Engineer: The target is an HTH crp-type domain-containing protein from Bradyrhizobium.

Target sequence: MLTKSRLYHVTRLWVELTRQLHRTVAPEMQHQFGSRIGLLLIGAAVYISTVEGRPMTASGLAAFVGMPRATLIRRLARLRRLGIVDKVGGTYRTTAKRLDQLSRNDQAAPLVRLVRATHEKLR

Starting minibinder: SAKEELEKAAEEADKATEEYEKKTGVNLFDDDDDDDEDDDDAFNAFLFAFFVYALVSLLVVLKLILSS

Computed backbone of the complex, before any changes:
Amino acid sequence: MLTKSRLYHVTRLWVELTRQLHRTVAPEMQHQFGSRIGLLLIGAAVYISTVEGRPMTASGLAAFVGMPRATLIRRLARLRRLGIVDKVGGTYRTTAKRLDQLSRNDQAAPLVRLVRATHEKLR
Amino acid sequence: SAKEELEKAAEEADKATEEYEKKTGVNLFDDDDDDDEDDDDAFNAFLFAFFVYALVSLLVVLKLILSS
């Protein structure tokens, strides 16, 4: 299990928020969100599961993100070609290179500020 | 009107990512071919898109809270 950074926590929040929004957004909107947000959701899901030490199979990821397995596998193959995701023994993980980059850089600061501001309004 | 705010946010995020793709020549999303893309460029495009979409999603949530 890797260290759960601020980036991990914000990413997990976004993943859960996006999954809920996908369930409530009408099908006609999916053409505007579909391919881009779907690819981002896959990458984010692989990242958080890698950090948690519980990497998912293709079937697990497909069920988690709510897309057909064949579509998910094709998009995972693209992320693998781009060096973002590795497949190891049937499960998918964020590559070591990218994990290292993410652990060394505080790229989450703008998102953390926004989450903090939201929290203050909800108190 | 939460649906309307989400649609606006999606449109803004799409415009920003399209602009980024034009400037960098990187096409991360299932459009045309990207055989010769540098891994670092692809990751940077992924991060840019992620932070844009995440930022606008959270801004929509904050905006809805403020209007209630």
């Amino acid at each position: 299990m890797l260290t759960k950074s601020r980036l991990y926590h914000v990413t997990r929040l976004w993943v859960e928020l996006t999954r809920q929004l996908h369930r409530t957004v009408a099908p006609e909107m999916q053409h505007q969100f579909g391919s881009r947000i779907g690819l981002l959701l896959i990458g984010a899901a692989v990242y958080i599961s890698t950090v948690e030490g519980r990497p998912m199979t293709a079937s697990g990821l497909a069920a988690f993100v709510g897309m057909p397995r064949a579509t998910l596998i094709r998009r995972l193959a693209r992320l693998r070609r781009l060096g973002i995701v590795d497949k190891v023994g049937g499960t998918y993980r964020t590559t070591a290179k990218r994990l290292d980059q993410l652990s060394r850089n505080d790229q989450a600061a703008p998102l953390v500020r926004l989450v903090r501001a939201t929290h203050e309004k909800l108190r | 009107s939460a649906k309307e705010e989400l649609e606006k946010a999606a449109e803004e995020a799409d415009k920003a990512t399209e602009e980024y793709e034009k400037k960098t020549g990187v096409n991360l999303f299932d459009d045309d071919d990207d055989d010769d893309e540098d891994d670092d460029d692809a990751f940077n495009a992924f991060l840019f898109a992620f932070f844009v979409y995440a930022l606008v999603s959270l801004l929509v949530v904050l905006k809805l809270i403020l209007s209630s």

Analyst: All structures and binding effects here are computed, not measured in a laboratory.

Engineer: The first step is Ala10Leu, in the binder's first helix, where alanine rests against target Phe33. Is binding preserved?

Analyst: Preserved and improved, the predictions say. Leucine meets target Ile37 instead, and its longer hydrophobic side chain probably fills the space better. This design becomes the parent, the one later changes build on.

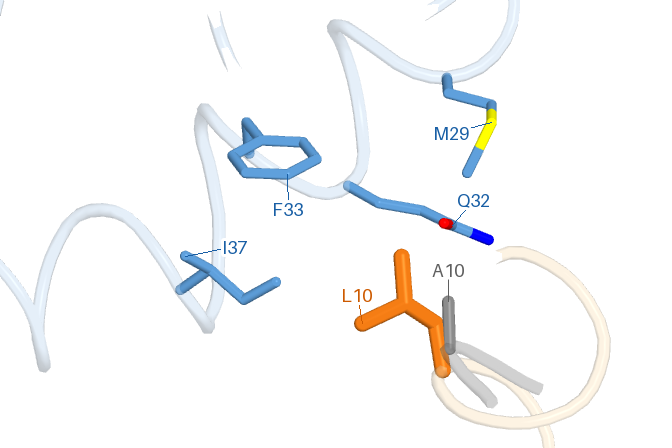
Ala10Leu near target Met29, Gln32, Phe33 and Ile37, with the old side chain gray, the new one orange and target residues blue. Only one of the repeated predictions is pictured each time, with dashes for its possible hydrogen bonds; only those that persist from model to model count as bonds in the text.

Engineer: Leu47, in the binder's second helix, leans on target Leu102. Does Leu47Val leave affinity intact?

Analyst: Yes, predicted affinity is intact. Valine only grazes target Leu102 and Gln107, so close packing here seems dispensable. The parent stays.

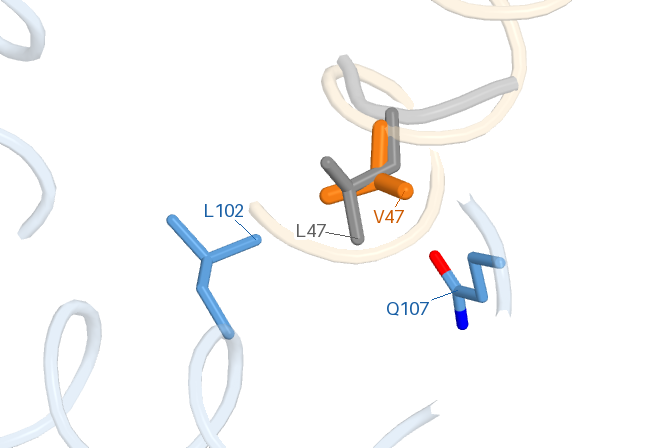
Leu47Val beside target Leu102 and Gln107.

Engineer: Suppose Lys22Glu were present, replacing a first-helix lysine with no lasting target contact. Would this be a poorer binder?

Analyst: No, it is predicted to be about as good. Glutamate also finds no partner, which probably makes the charge reversal harmless. It isn't kept.

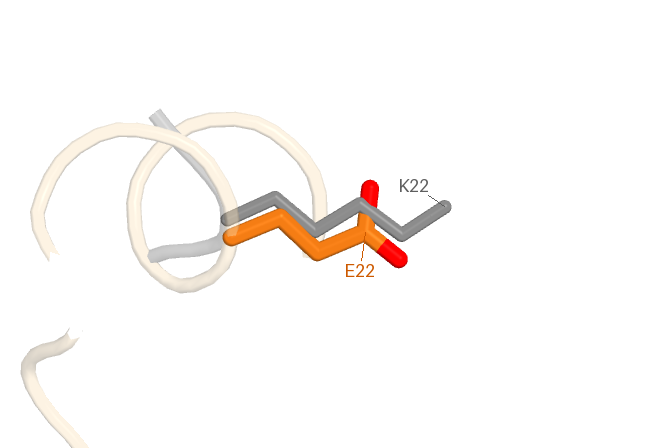
Lys22Glu, with no target residue near enough to draw.

Engineer: Next come Ala42Gly, Tyr53Asn and Leu58Tyr, in the second helix. Ala42 touches target Leu82, Tyr53 covers target Arg36, Ile37 and Leu40, and Leu58 meets target Leu114. Is binding preserved?

Analyst: No, predicted binding is greatly reduced, with no reliable placement on the target. Losing the aromatic ring, loosening the helix with glycine or crowding position 58 could each contribute. All three are dropped.

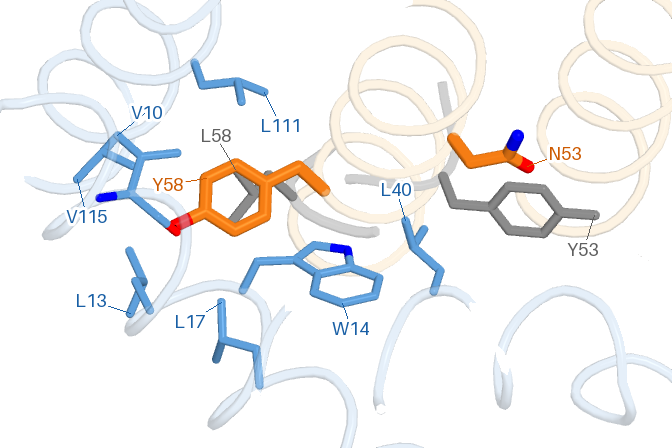
Leu58Tyr and Tyr53Asn among target Leu13, Trp14, Leu17 and Leu40.

Engineer: Do Lys3Tyr, Asp40Glu and Leu47Tyr leave affinity intact? In the parent, Lys3 touches target Ala26, Asp40 forms salt bridges with target Lys97 and Arg98, and Leu47 meets target Leu102.

Analyst: No, computed affinity drops sharply. Tyr3 meets target Met29, Glu40 keeps the bridges and hydrogen-bonds to target Gln101, and Tyr47 touches target Leu102 and Gln107. Binder Phe51 loses target Leu7 and Gln107, perhaps displaced by the added bulk, but the contacts don't explain so large a fall. The parent stays.

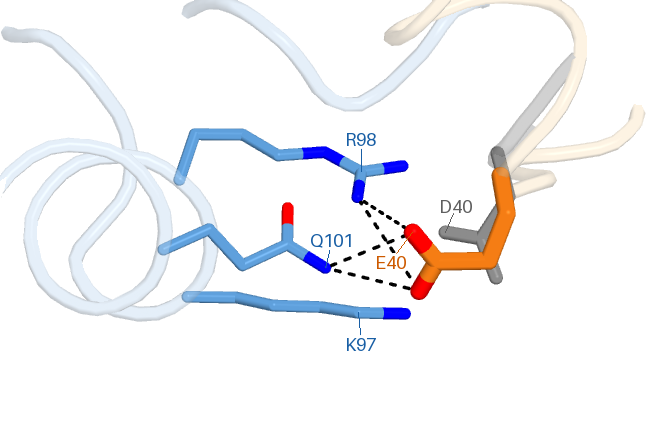
Asp40Glu with target Lys97, Arg98 and Gln101.

Engineer: Asp39, early in the second helix, has a backbone hydrogen bond with target Arg98. With Asp39Glu, would this be a poorer binder?

Analyst: No, a better one in the predictions. Glutamate keeps that bond and also lies against target Leu82 and Gly83. The extra methylene probably supplies reach without sacrificing charge. This is the new parent.

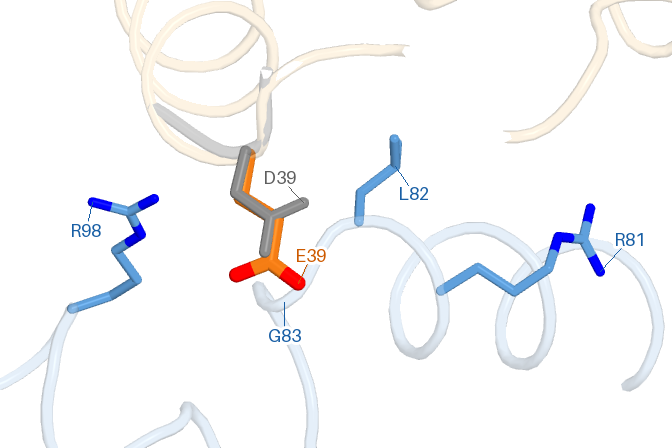
Asp39Glu near target Leu82, Gly83 and Arg98.

Engineer: In this parent, binder Lys3 pairs with target Glu28 and touches target Met29. Is binding preserved with Lys3Ser?

Analyst: Yes, essentially preserved in the model. Serine loses the salt bridge and only brushes target Met29, suggesting that this pairing at the helix tip contributes little. Lysine stays.

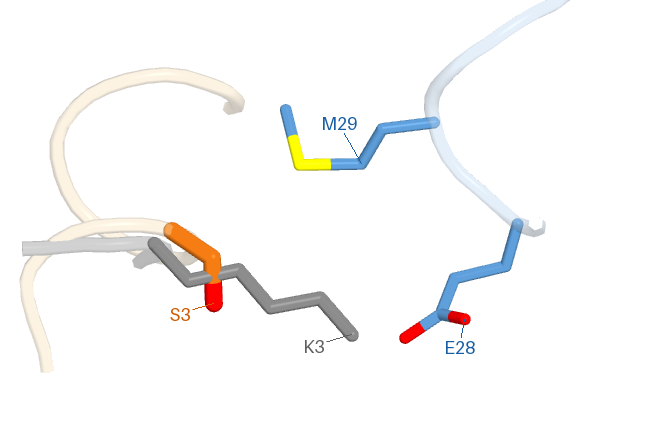
Lys3Ser beside target Glu28 and Met29.

Engineer: Do Asp14Gln, Thr17Tyr and Glu39Leu leave affinity intact? Asp14 forms a salt bridge with target Arg36, Thr17 lies against that arginine, and Glu39 contacts target Leu82, Gly83 and Arg98.

Analyst: No, predicted affinity plunges, and no trustworthy complex emerges. Removing acids that face a basic target is a plausible cause, as is crowding by tyrosine. None is kept.

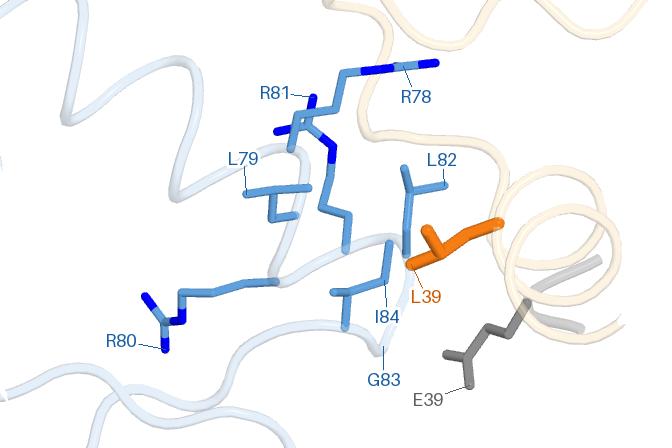
Glu39Leu overlaid on the parent's pose, near target Arg81, Leu82 and Gly83.

Engineer: Suppose Glu7Lys, Glu18Asp and Phe51Leu were present. Glu7 touches target Met29, Glu18 lies against target Arg36 in a salt bridge, and Phe51 meets target Leu7, Gln107 and Leu111. Would this be a poorer binder?

Analyst: No, it is predicted to be better. Lys7 skims target Gln32, Asp18 keeps the bridge, and Leu51 rests on target Gln107. Binder Asp14 gains a backbone hydrogen bond with target Arg36, while binder Glu21 loses its bridge there. The contacts give no clear explanation, and no single change can be credited. All three enter the parent.

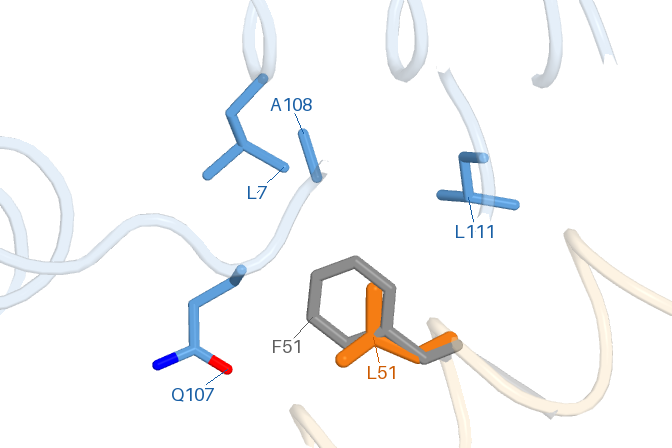
Phe51Leu near target Leu7, Gln107 and Leu111.

Engineer: Is binding preserved with Asp31Glu, Leu55Tyr and Ser57Thr? Asp31, in the binder's loop, has no stable partner. In the second helix, Leu55 touches target Leu111 and Ser57 grazes target Trp14.

Analyst: Preserved and improved, as modelled. Glu31 forms a salt bridge with target Arg75, Tyr55 spreads across target Pro110, Leu111 and Leu114, and Thr57 hydrogen-bonds to target Trp14. A longer acid, a broad ring and a well-placed hydroxyl could each help, and they carry forward together.

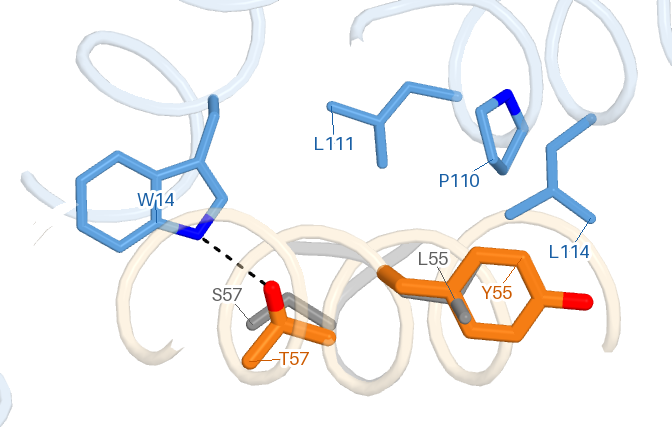
Leu55Tyr and Ser57Thr with target Trp14, Pro110, Leu111 and Leu114.

Engineer: Do Lys3Thr, Leu10Arg and Glu31Val leave affinity intact? Lys3 now brushes target Ala26 and Glu28, Leu10 sits against target Gln32 and Ile37, and Glu31 pairs with target Arg75.

Analyst: No, expected affinity falls steeply, and the binder's position becomes uncertain. Arginine brings charge to a hydrophobic contact and valine cannot form a salt bridge, so either may be responsible. The parent stays.

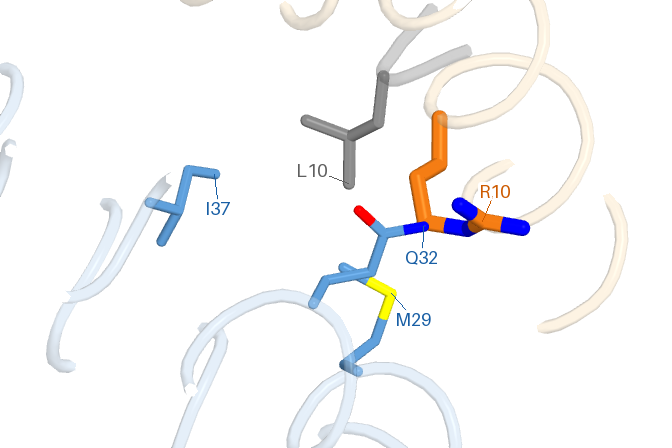
Leu10Arg overlaid on the parent's pose, near target Met29, Gln32 and Ile37.

Engineer: Suppose Lys3Ser alone were present in this parent, where lysine only skims target Ala26 and Glu28. Would it be a poorer binder?

Analyst: No, about as good by prediction. Serine again grazes target Met29, consistent with a peripheral position. It isn't adopted.

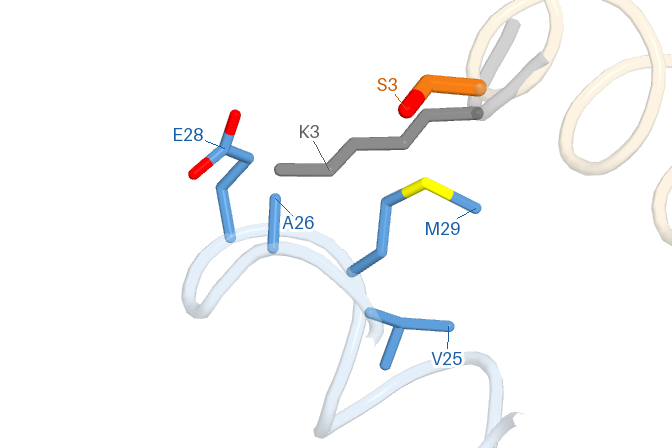
Lys3Ser near target Ala26, Glu28 and Met29.

Engineer: Leu62, late in the second helix, touches target Leu114 and Thr118. Is binding preserved with Leu62Phe?

Analyst: Yes, predicted binding is essentially preserved. Phenylalanine keeps those contacts and adds target Val115. The site seems to accept a larger hydrophobic group without rewarding it, and leucine stays.

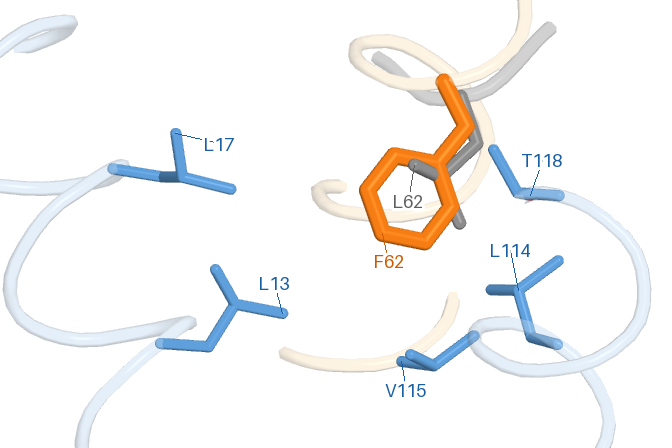
Leu62Phe against target Leu114, Val115 and Thr118.

Engineer: Do Phe29His, Leu47Gln and Leu51Ala leave affinity intact? Phe29, in the loop, nestles against target Arg36, Leu39 and Leu40. Leu47 touches target Leu102 and Gln107, and Leu51 brushes target Gln107 and Leu111.

Analyst: No, computed affinity drops heavily, with no dependable binding arrangement. Each change removes hydrophobic surface, and the combined loss may be too much. They are discarded.

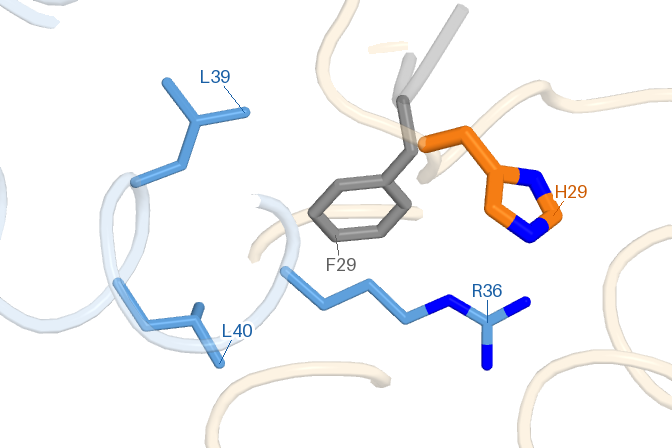
Phe29His near target Arg36, Leu39 and Leu40.

Engineer: Suppose Ala42Phe, Phe50Glu and Tyr55Phe were present. Ala42 meets target Leu82, Phe50 lies on target Thr11 and Trp14, and Tyr55 covers target Pro110, Leu111 and Leu114. Would this be a poorer binder?

Analyst: Yes, a poorer one in the model. Phe42 extends its contacts to target Arg78, Leu79 and Ile84, while Phe55 loses target Pro110. Glu50 leaves the tryptophan, touching target Leu40 and pairing with target Arg98. That salt bridge may not repay the lost aromatic packing, though the effects can't be separated. The parent stays.

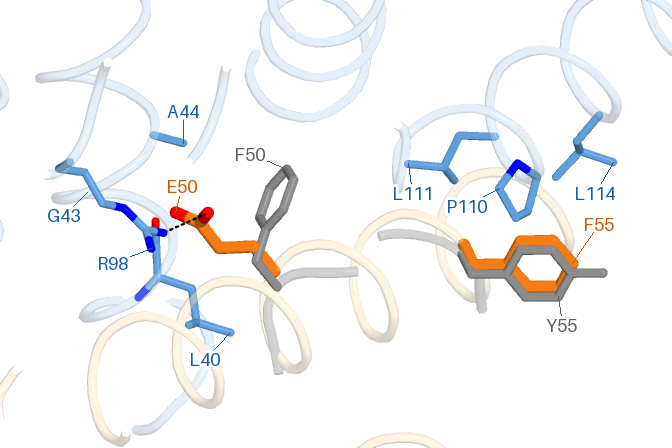
Phe50Glu and Tyr55Phe with target Leu40, Arg98, Pro110, Leu111 and Leu114.

Engineer: Is binding preserved with Phe29Tyr, Asp34Glu and Phe50Leu? Phe29 contacts target Arg36, Leu39 and Leu40, loop residue Asp34 pairs with target Arg81, and Phe50 meets target Thr11 and Trp14.

Analyst: No, predicted binding is severely reduced, and no convincing complex forms. The changes look conservative, but a hydroxyl at 29 may be hard to bury, and leucine at 50 lacks a ring to lay against tryptophan. None is kept.

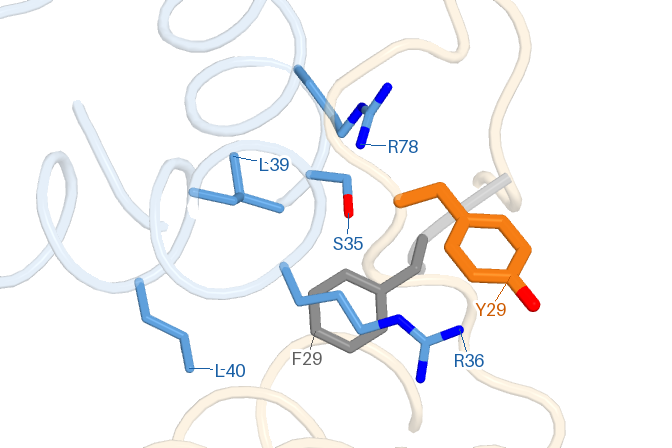
Phe29Tyr near target Arg36, Leu39, Leu40 and Arg78.

Engineer: Do Phe43Arg, Leu51Phe and Ile65Ala leave affinity intact? Phe43 lies against target Arg98, Gln101 and Leu102, Leu51 grazes target Gln107 and Leu111, and Ile65 touches target Leu122.

Analyst: No, modelled affinity drops. Phe51 regains its earlier contacts, but Ala65 loses its hold, and Arg43 sits against target Lys97 and Arg98. Binder Asp40 also loses its bridge to that lysine. Repulsion between like charges and lost packing may both matter. The parent stays.

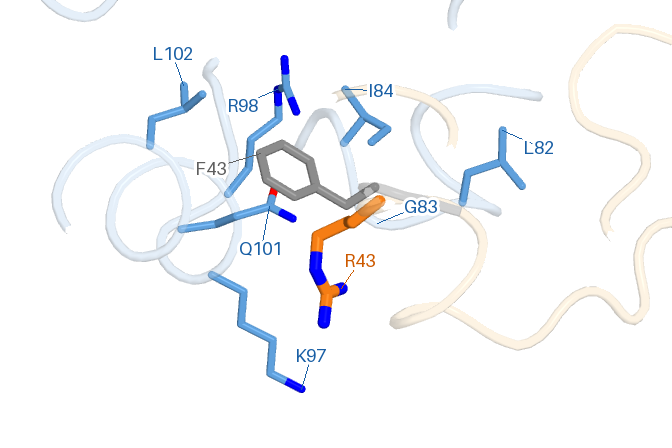
Phe43Arg near target Lys97, Arg98, Gln101 and Leu102.

Engineer: Suppose Ala54Gly, Tyr55Leu and Thr57Phe were present. Ala54 fits against target Trp14 and Leu111, Tyr55 covers target Pro110, Leu111 and Leu114, and Thr57 hydrogen-bonds to target Trp14. Would this be a poorer binder?

Analyst: Yes, it is predicted to be poorer. Gly54 hardly reaches alanine's partners, Leu55 keeps tyrosine's, and Phe57 trades the hydrogen bond for contact with target Leu17 and Leu21. A looser fit around the tryptophan is a possible cause. These changes are dropped.

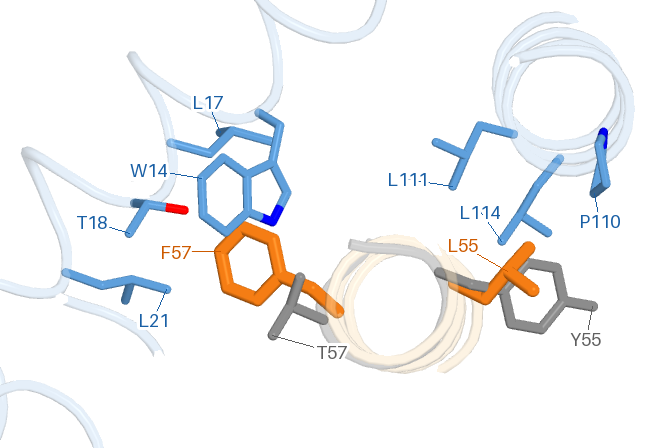
Tyr55Leu and Thr57Phe with target Trp14, Leu17, Leu21, Pro110, Leu111 and Leu114.

Engineer: Which design is best overall?

Analyst: The parent from step ten, carrying Glu7Lys, Ala10Leu, Glu18Asp, Asp31Glu, Asp39Glu, Phe51Leu, Leu55Tyr and Ser57Thr. It is predicted to bind far better than the start, with a confidently modelled interface.

Its sequence is: SAKEELKKALEEADKATDEYEKKTGVNLFDEDDDDDEDEDDAFNAFLFAFLVYAYVTLLVVLKLILSS

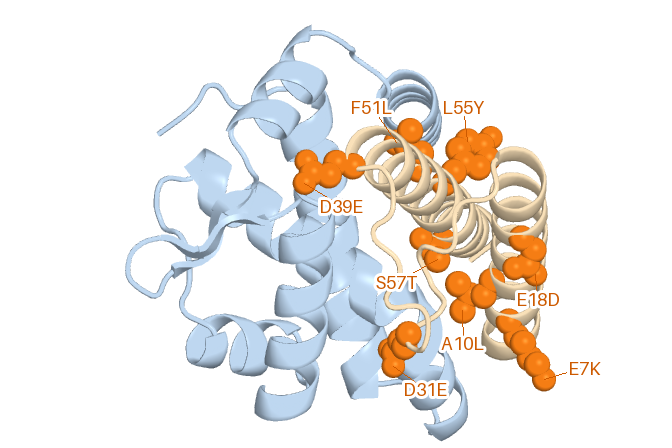
The final complex, with the target pale blue, the binder pale orange and side chains differing from the start as orange spheres.

Engineer: What does this target want from a binder?

Analyst: The predictions favor a hydrophobic face bordered by acids. Binder Phe29, Phe46 and Tyr53 gather around target Leu40, Phe43 covers target Leu102, and Phe50, small Ala54 and hydrogen-bonding Thr57 meet target Trp14. Binder Tyr55, Leu59, Leu62, Ile65 and Leu66 follow the target helix from Pro110 to Leu122.

The favored acids face basic target residues: binder Asp14 and Asp18 at Arg36, Glu31 at Arg75, Asp34 at Arg81, and Asp40 at Lys97 and Arg98. Leucine at binder position 10 and glutamate at 39 have the clearest support, since each improves predicted binding alone. Serine at 3, glutamate at 22, valine at 47 and phenylalanine at 62 appear tolerated.

The predictions argue against replacing the central aromatics, removing those acids, putting glycine in the second helix, or placing positive charge at binder positions 10 and 43. Those cautions come from combined changes, so the blame on any one remains an inference.